# Fitting a minibinder to an HK97 gp10 family phage protein

A phenylalanine projected from one of the target's helices, beside an exposed strand edge. Around it ran a largely hydrophobic surface bordered by acidic side chains. The target was an HK97 gp10 family phage protein from Pseudodesulfovibrio senegalensis, possibly a single domain of it, and the binder was an 82-residue miniprotein.

Target sequence: MHLGDNIMKMTTDINKALKQLNKAQRATERQLKKAMTKAAMQFEAESVKRSPIDEGHLQSSHRHKVEQNGSDTTAIVYIPTNSPASDYAIYMHEGTYTLGPTSLQKQGSVGVRVGKKYMERALLEEEDKIIATIVRELKRNLK

Starting binder: MKLELKNMDAILKEILVEDDTPYAIRAIYDPSSFSQEKIDEAKKQLTKEIKKLFPGKNFSFVKMAVPLGEKIYILFVFQIIN

A model of the two together, with the target as the first chain:
């Protein structure tokens, strides 16, 4: 066996390992995106539940997206800042106001406080459930 | 369990899902000092602490960012990927 044959075998083994790693990495990225999308939708629903309501514009303005940059996967739940509704959303989150009758009726129906800090409260109150969703989705696709 | 990290309030949470023990870390930033540089430093600090807790393990991070007025909450969730 020539020295060149040993080098060629080592190079072929390295290339095979790189292909397997790349295939596993792509599957992991899809799995992370699916898990984070589901978690983002779940969080969005909890923020919408806690949002004050007039004509539903604040509720319908919730958006989510999942971005992947290399191995970094980020879910973002937000209200678009480039529209006139964004100032209303910020005021309803941070400001001081009295709930109207529609919001009070919603509060009685949904079983959580409606109003101020609706996104913050959704995150802090539902954090464990959101994490459990992420973990369960990753486990489901790896098993 | 609360982690001792610079410039952030971080809580390590153990999530028991059957036979796995994945972990999550919540980090909360003061909006007056928020920057991409601080996100990168937080990830670096958390990675260092996680490597101490799980030596010899490989892992990945996902994060959920929630802009809340002038605050940004960042939830870091990591998965061991051996």
């Amino acid at each position: 066996m020539h020295l060149g044959d040993n080098i060629m075998k080592m190079t072929t083994d390295i290339n095979k390992a790189l292909k397997q790693l790349n295939k596993a990495q792509r599957a992991t990225e899809r799995q992370l995106k699916k898990a984070m999308t589901k978690a983002a939708m779940q969080f969005e629903a909890e923020s919408v539940k806690r949002s004050p309501i007039d004509e539903g514009h604040l509720q319908s303005s919730h958006r989510h997206k999942v971005e992947q940059n290399g191995s970094d996967t980020t879910a973002i739940v937000y209200i678009p800042t480039n529209s006139p509704a964004s100032d209303y959303a910020i005021y309803m989150h941070e400001g001081t106001y009295t709930l109207g009758p529609t919001s009070l009726q919603k509060q009685g129906s949904v079983g959580v406080r409606v109003g101020k800090k609706y996104m913050e409260r959704a995150l802090l109150e539902e954090e464990d459930k959101i994490i459990a969703t992420i973990v369960r989705e990753l486990k489901r696709n790896l098993k | 369990m609360k982690l001792e990290l610079k410039n952030m309030d971080a809580i390590l949470k153990e999530i028991l899902v059957e036979d796995d023990t994945p972990y999550a870390i919540r980090a909360i930033y003061d909006p007056s000092s928020f920057s991409q540089e601080k996100i990168d430093e937080a990830k670096k600090q958390l990675t260092k602490e996680i490597k101490k807790l799980f030596p010899g393990k490989n892992f990945s991070f996902v994060k959920m960012a929630v802009p809340l007025g002038e605050k940004i909450y960042i939830l870091f969730v990591f998965q061991i990927i051996n």

Every structure and binding effect described here was computed, not measured.

That phenylalanine, target F43, lay against binder M64 and V66. They belonged to the binder's third strand, whose backbone paired with target T73, A75 and V77. The rest of the binder's sheet reached across the target helix bearing E120, E127 and I131. Each trial made one replacement in the parent sequence, meaning the best design up to that point.

## Trial 1: Y73E

Binder Y73, on the fourth strand, rested against target E120 and hydrogen-bonded to it. With glutamate there, predicted binding was weaker, and no reliable pose emerged. The replacement removed an aromatic surface and probably set one negative charge against another.

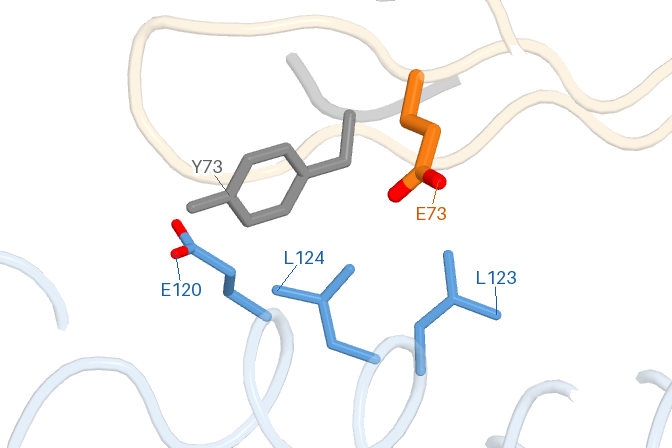
Y73E near target E120, L123 and L124, with the old side chain gray, the new one orange and target residues blue. The close-ups each come from a single predicted structure, whose polar contacts are dashed; the text counts only contacts that most of the models share.

## Trial 2: Y73N

Asparagine was next to replace the tyrosine touching target E120. Predicted binding again weakened, and the binder's placement was uncertain. Since asparagine is neutral, repulsion could not explain both results; the ring's bulk and reach probably mattered.

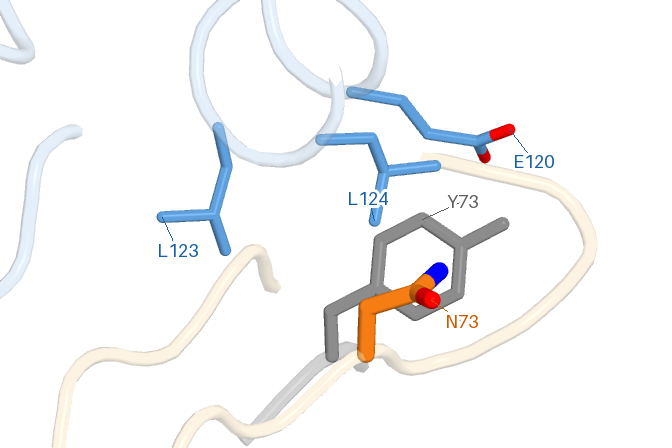
Y73N beside target E120, L123 and L124.

## Trial 3: K13N

On the binder's first strand, K13 formed a salt bridge with target D128. Asparagine gave weaker predicted binding and no dependable pose. Short and uncharged, it was presumably a poor substitute for lysine along this acidic stretch of helix.

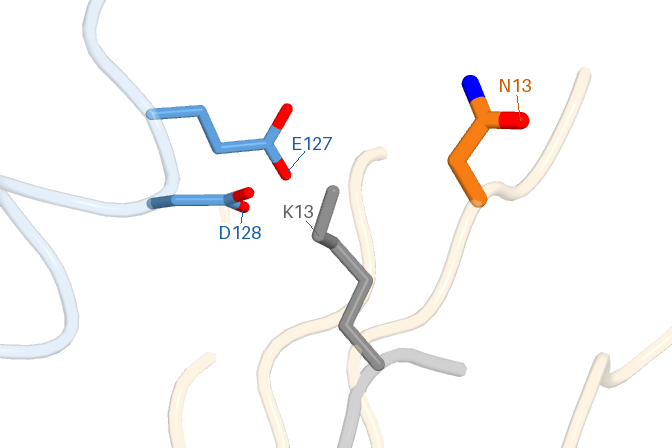
K13N laid onto the parent's pose, with target E127 and D128.

## Trial 4: I15L

Binder I15 sat in a loop and leaned on target I131. Despite leucine's similar size and chemistry, predicted binding fell, leaving the complex poorly defined. Moving the side chain's branch point may have spoiled the fit, but the contacts offered no firm explanation.

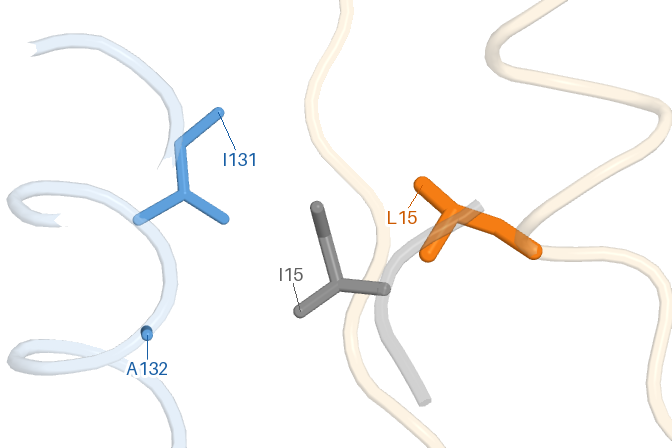
I15L overlaid on the parent's pose, near target I131 and A132.

## Trial 5: A24E

Target I131 also met the methyl group of binder A24, on the second strand. The glutamate variant was predicted to bind more weakly and could not be placed with confidence. A longer, charged side chain likely crowded this hydrophobic spot while bringing another acid close to target E127 and D128.

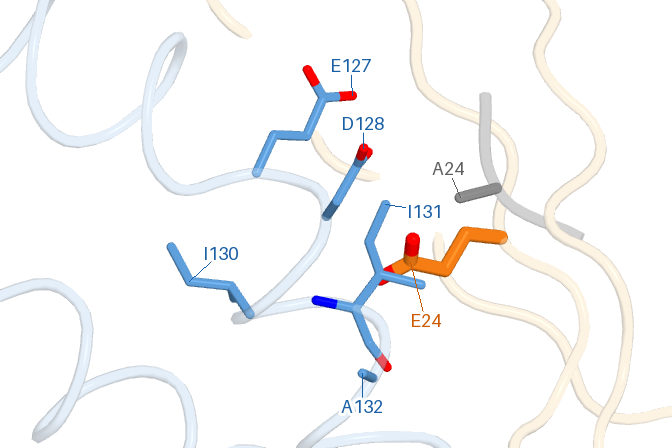
A24E laid onto the parent's pose, with target E127, D128, I130, I131 and A132.

## Trial 6: L75A

From the fourth strand, binder L75 pressed against target E127. Trimming it to alanine weakened predicted binding, and no clear pose remained. Leucine can cover the nonpolar stem of a glutamate, and alanine probably left a gap there.

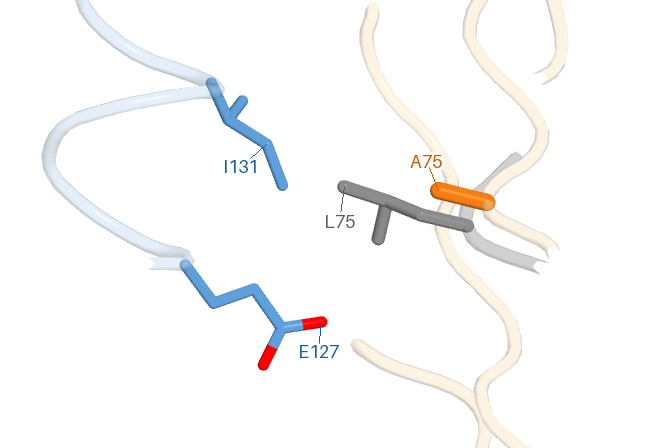
L75A next to target E127 and I131.

## Trial 7: L68G

Binder L68, toward the end of the third strand, nestled against target H93 and M119. Predicted binding was weaker with glycine, and the arrangement of the chains was doubtful. Losing the side chain likely emptied this niche and loosened the strand.

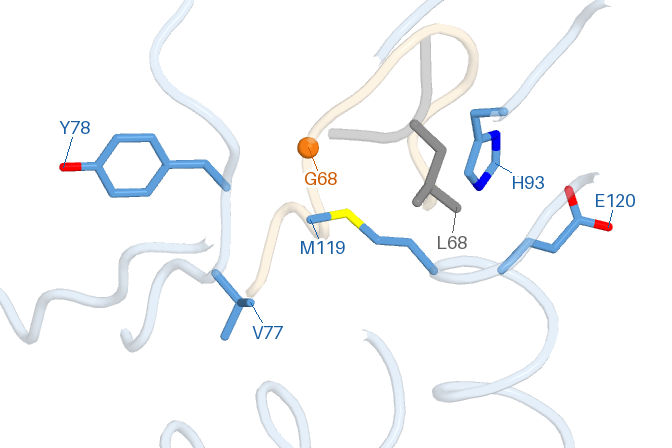
L68G overlaid on the parent's pose, with target V77, Y78, H93, M119 and E120.

## Trial 8: L68Y

Tyrosine then took the place of the same leucine against target H93 and M119. It too lowered predicted binding and yielded no trustworthy pose. The rigid ring may have been too large, or its hydroxyl too polar, for the space.

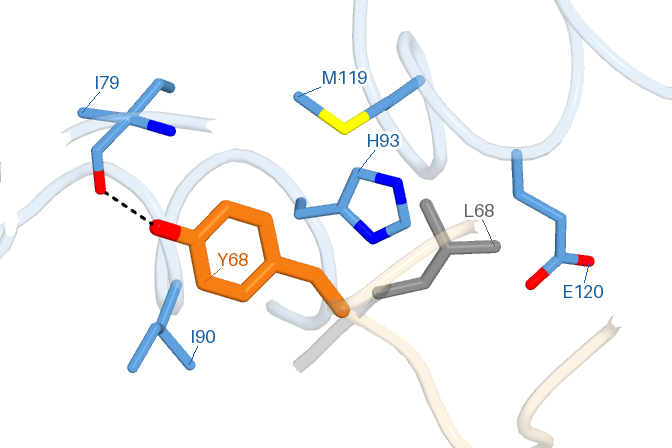
L68Y among target I79, I90, H93, M119 and E120.

## Trial 9: L68I

Isoleucine offered target H93 and M119 the same volume as binder L68 in a different shape. Predicted binding was stronger, and this variant became the parent sequence.

I68 touched the same target residues, so the contacts alone did not explain the gain. Isoleucine branches close to the backbone and favors strand conformations, which may have steadied the segment while keeping the niche filled.

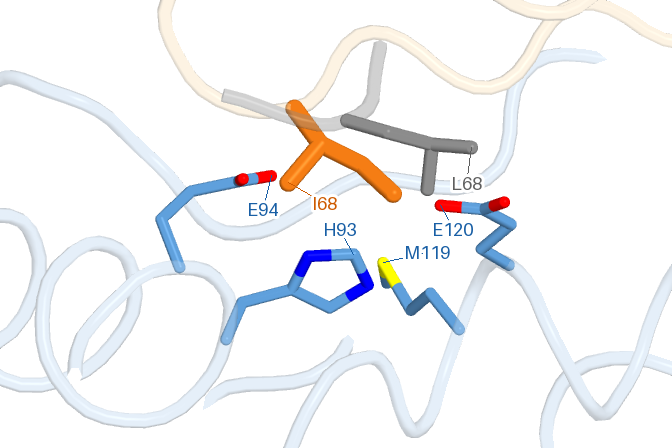
L68I with target H93, E94, M119 and E120.

## Trial 10: K63M

Binder K63, on the third strand, formed a salt bridge with target D72 and both touched and hydrogen-bonded to target T74. Its backbone paired with target T73 and A75. Methionine strengthened predicted binding and joined L68I in the parent sequence.

M63 kept the backbone pairing and lay against D72 and T74, giving up the side chain's polar bonds. Elsewhere, binder K71 gained a salt bridge with target E120, while binder D20 lost touch with target K139. Nonpolar cover over the paired strands may have been worth more than an exposed salt bridge, though the distant changes could have contributed.

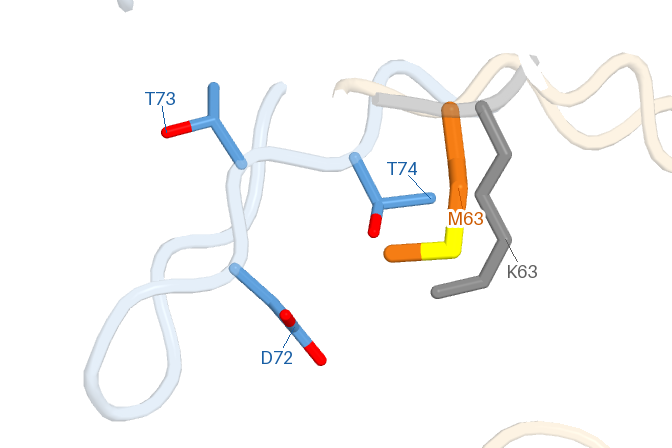
K63M beside target D72, T73 and T74.

## Trial 11: Y73R

In the current parent, binder Y73 hydrogen-bonded to target E120 and rested on both E120 and L123. Arginine made predicted binding much weaker, with no convincing pose.

A charge complementary to E120 was apparently not enough. Acidic, neutral and basic replacements had all lost ground, suggesting that the site depended on tyrosine's flat ring and the hydroxyl it held in place.

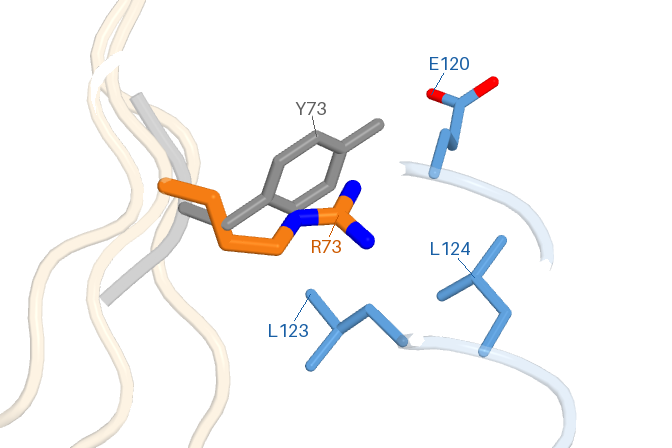
Y73R laid onto the parent's pose, near target E120, L123 and L124.

## Trial 12: P67Y

Binder P67, on the third strand, sat against target I76 and Y78. Replacing it with tyrosine produced weaker predicted binding.

Y67 kept those contacts and added a backbone hydrogen bond with target V77, plausibly through the amide hydrogen that proline lacks. Binder I68 also reached target Y118, but the salt bridge from binder K71 to target E120 disappeared. Proline's rigidity may have positioned the following turn, an advantage the new contacts did not repay.

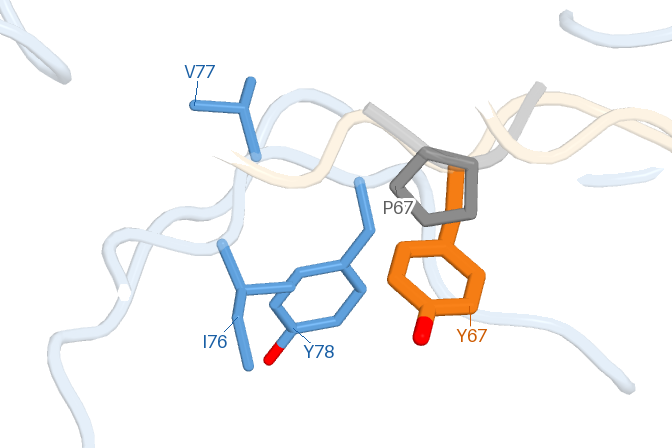
P67Y with target I76, V77 and Y78.

## Trial 13: V66M

Next door, binder V66 fitted against target F43 and M119. Predicted binding declined when it became methionine.

M66 still touched F43 but exchanged M119 for target L123. Binder M64 picked up target M36 and binder E70 met target E94, while binder K71 again lost its salt bridge to target E120. The longer, more flexible side chain probably rearranged a center that compact valine already suited.

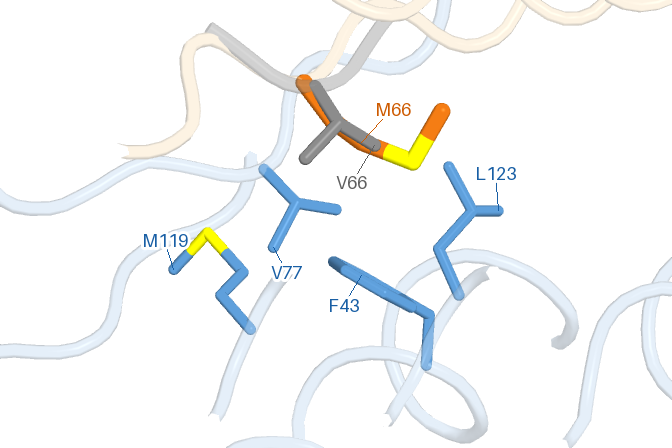
V66M among target F43, V77, M119 and L123.

## Trial 14: V62A

Earlier in the third strand, binder V62 contacted target M36 and L138. With alanine, predicted binding was far weaker.

The binder shifted, and A62 settled against target L32, M36 and T73. Binder F61 gained backbone hydrogen bonds to target S71 and T73, and binder P22 met target L138. However, binder R26 came away from target L124, and binder L75 from target E127. Valine seemed to act as a hydrophobic spacer, holding the sheet in position against both strand and helix.

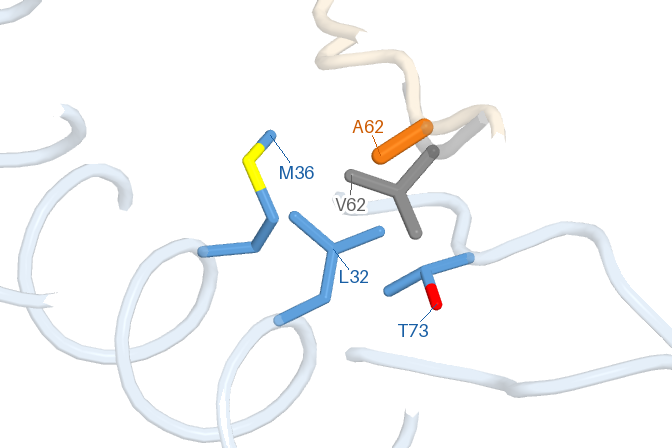
V62A with the parent laid onto the new pose, showing target L32, M36 and T73.

## Trial 15: A24P

Proline replaced binder A24, the small second-strand residue against target I131. Predicted binding dropped sharply, and the pose was unresolved. Proline restricts the backbone and cannot donate a sheet hydrogen bond, so it may have distorted the strand. Like glutamate, it also asked for more room than alanine.

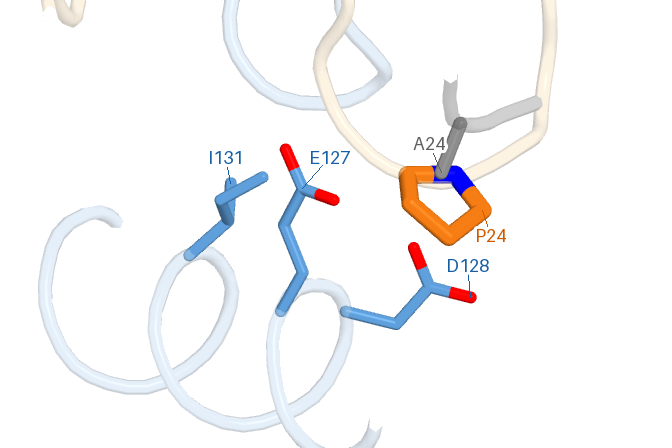
A24P near target E127, D128 and I131.

## Trial 16: F61K

Binder F61, on the third strand, had no consistent contact with the target. Lysine made predicted binding much stronger, and the replacement was kept.

K61 formed a salt bridge with target D72, the acid once paired with binder K63. The binder's helix joined in, with I39 touching target I76 and binder K43 hydrogen-bonding to target T74. Binder Y73 reached target H93, while binder M64 lost contact with target A39, A40 and I130. Exchanging an idle aromatic group for a complementary charge likely helped, as may the wider resettling.

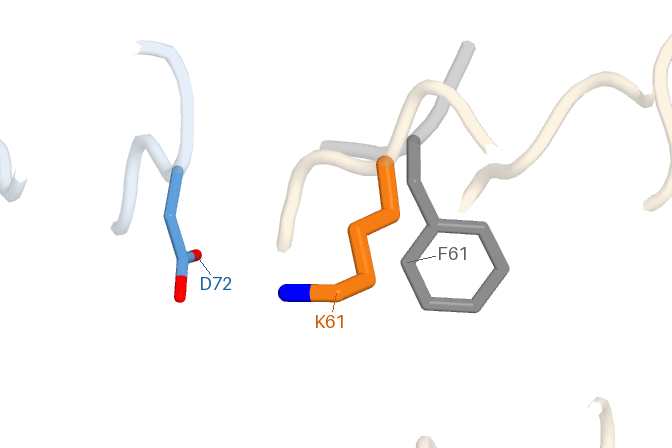
F61K beside target D72.

## The resulting design

The best design carried L68I+K63M+F61K. Its predicted binding was far stronger than that of the starting binder, and its interface was modelled with confidence.

Final binder: MKLELKNMDAILKEILVEDDTPYAIRAIYDPSSFSQEKIDEAKKQLTKEIKKLFPGKNFSKVMMAVPIGEKIYILFVFQIIN

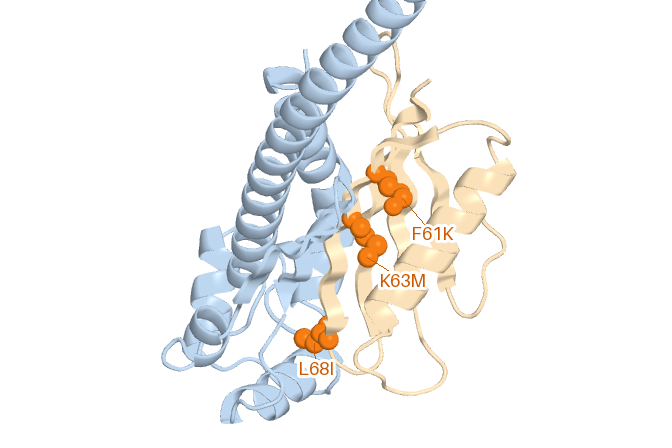
The final complex, with the target pale blue, the binder pale orange and side chains that differ from the start as orange spheres.

## What this target wants

The predictions favored a binder strand paired with the target's edge through the backbones of positions 63 and 65. Along it, they preferred valine at 62 against target M36, methionine at 63 over target T74, compact valine at 66 against target F43 and M119, proline at 67, and isoleucine at 68 beside target H93. Binder M64 also covered F43, but was never varied.

Across the target helix, the favored binder residues were aromatic Y73 at E120, aliphatic L75 at E127, and I15 and small A24 at I131. Positive charges suited the acidic rim, with binder K61 facing target D72 and binder K13 facing target D128.

The predictions disfavored shrinking binder positions 62, 68 or 75, enlarging 66, 67 or 68, placing an acid or proline at 24, and trading the ring at 73 for a polar or charged chain. Even among similar hydrophobic residues, shape mattered: isoleucine was preferred to leucine at both 15 and 68.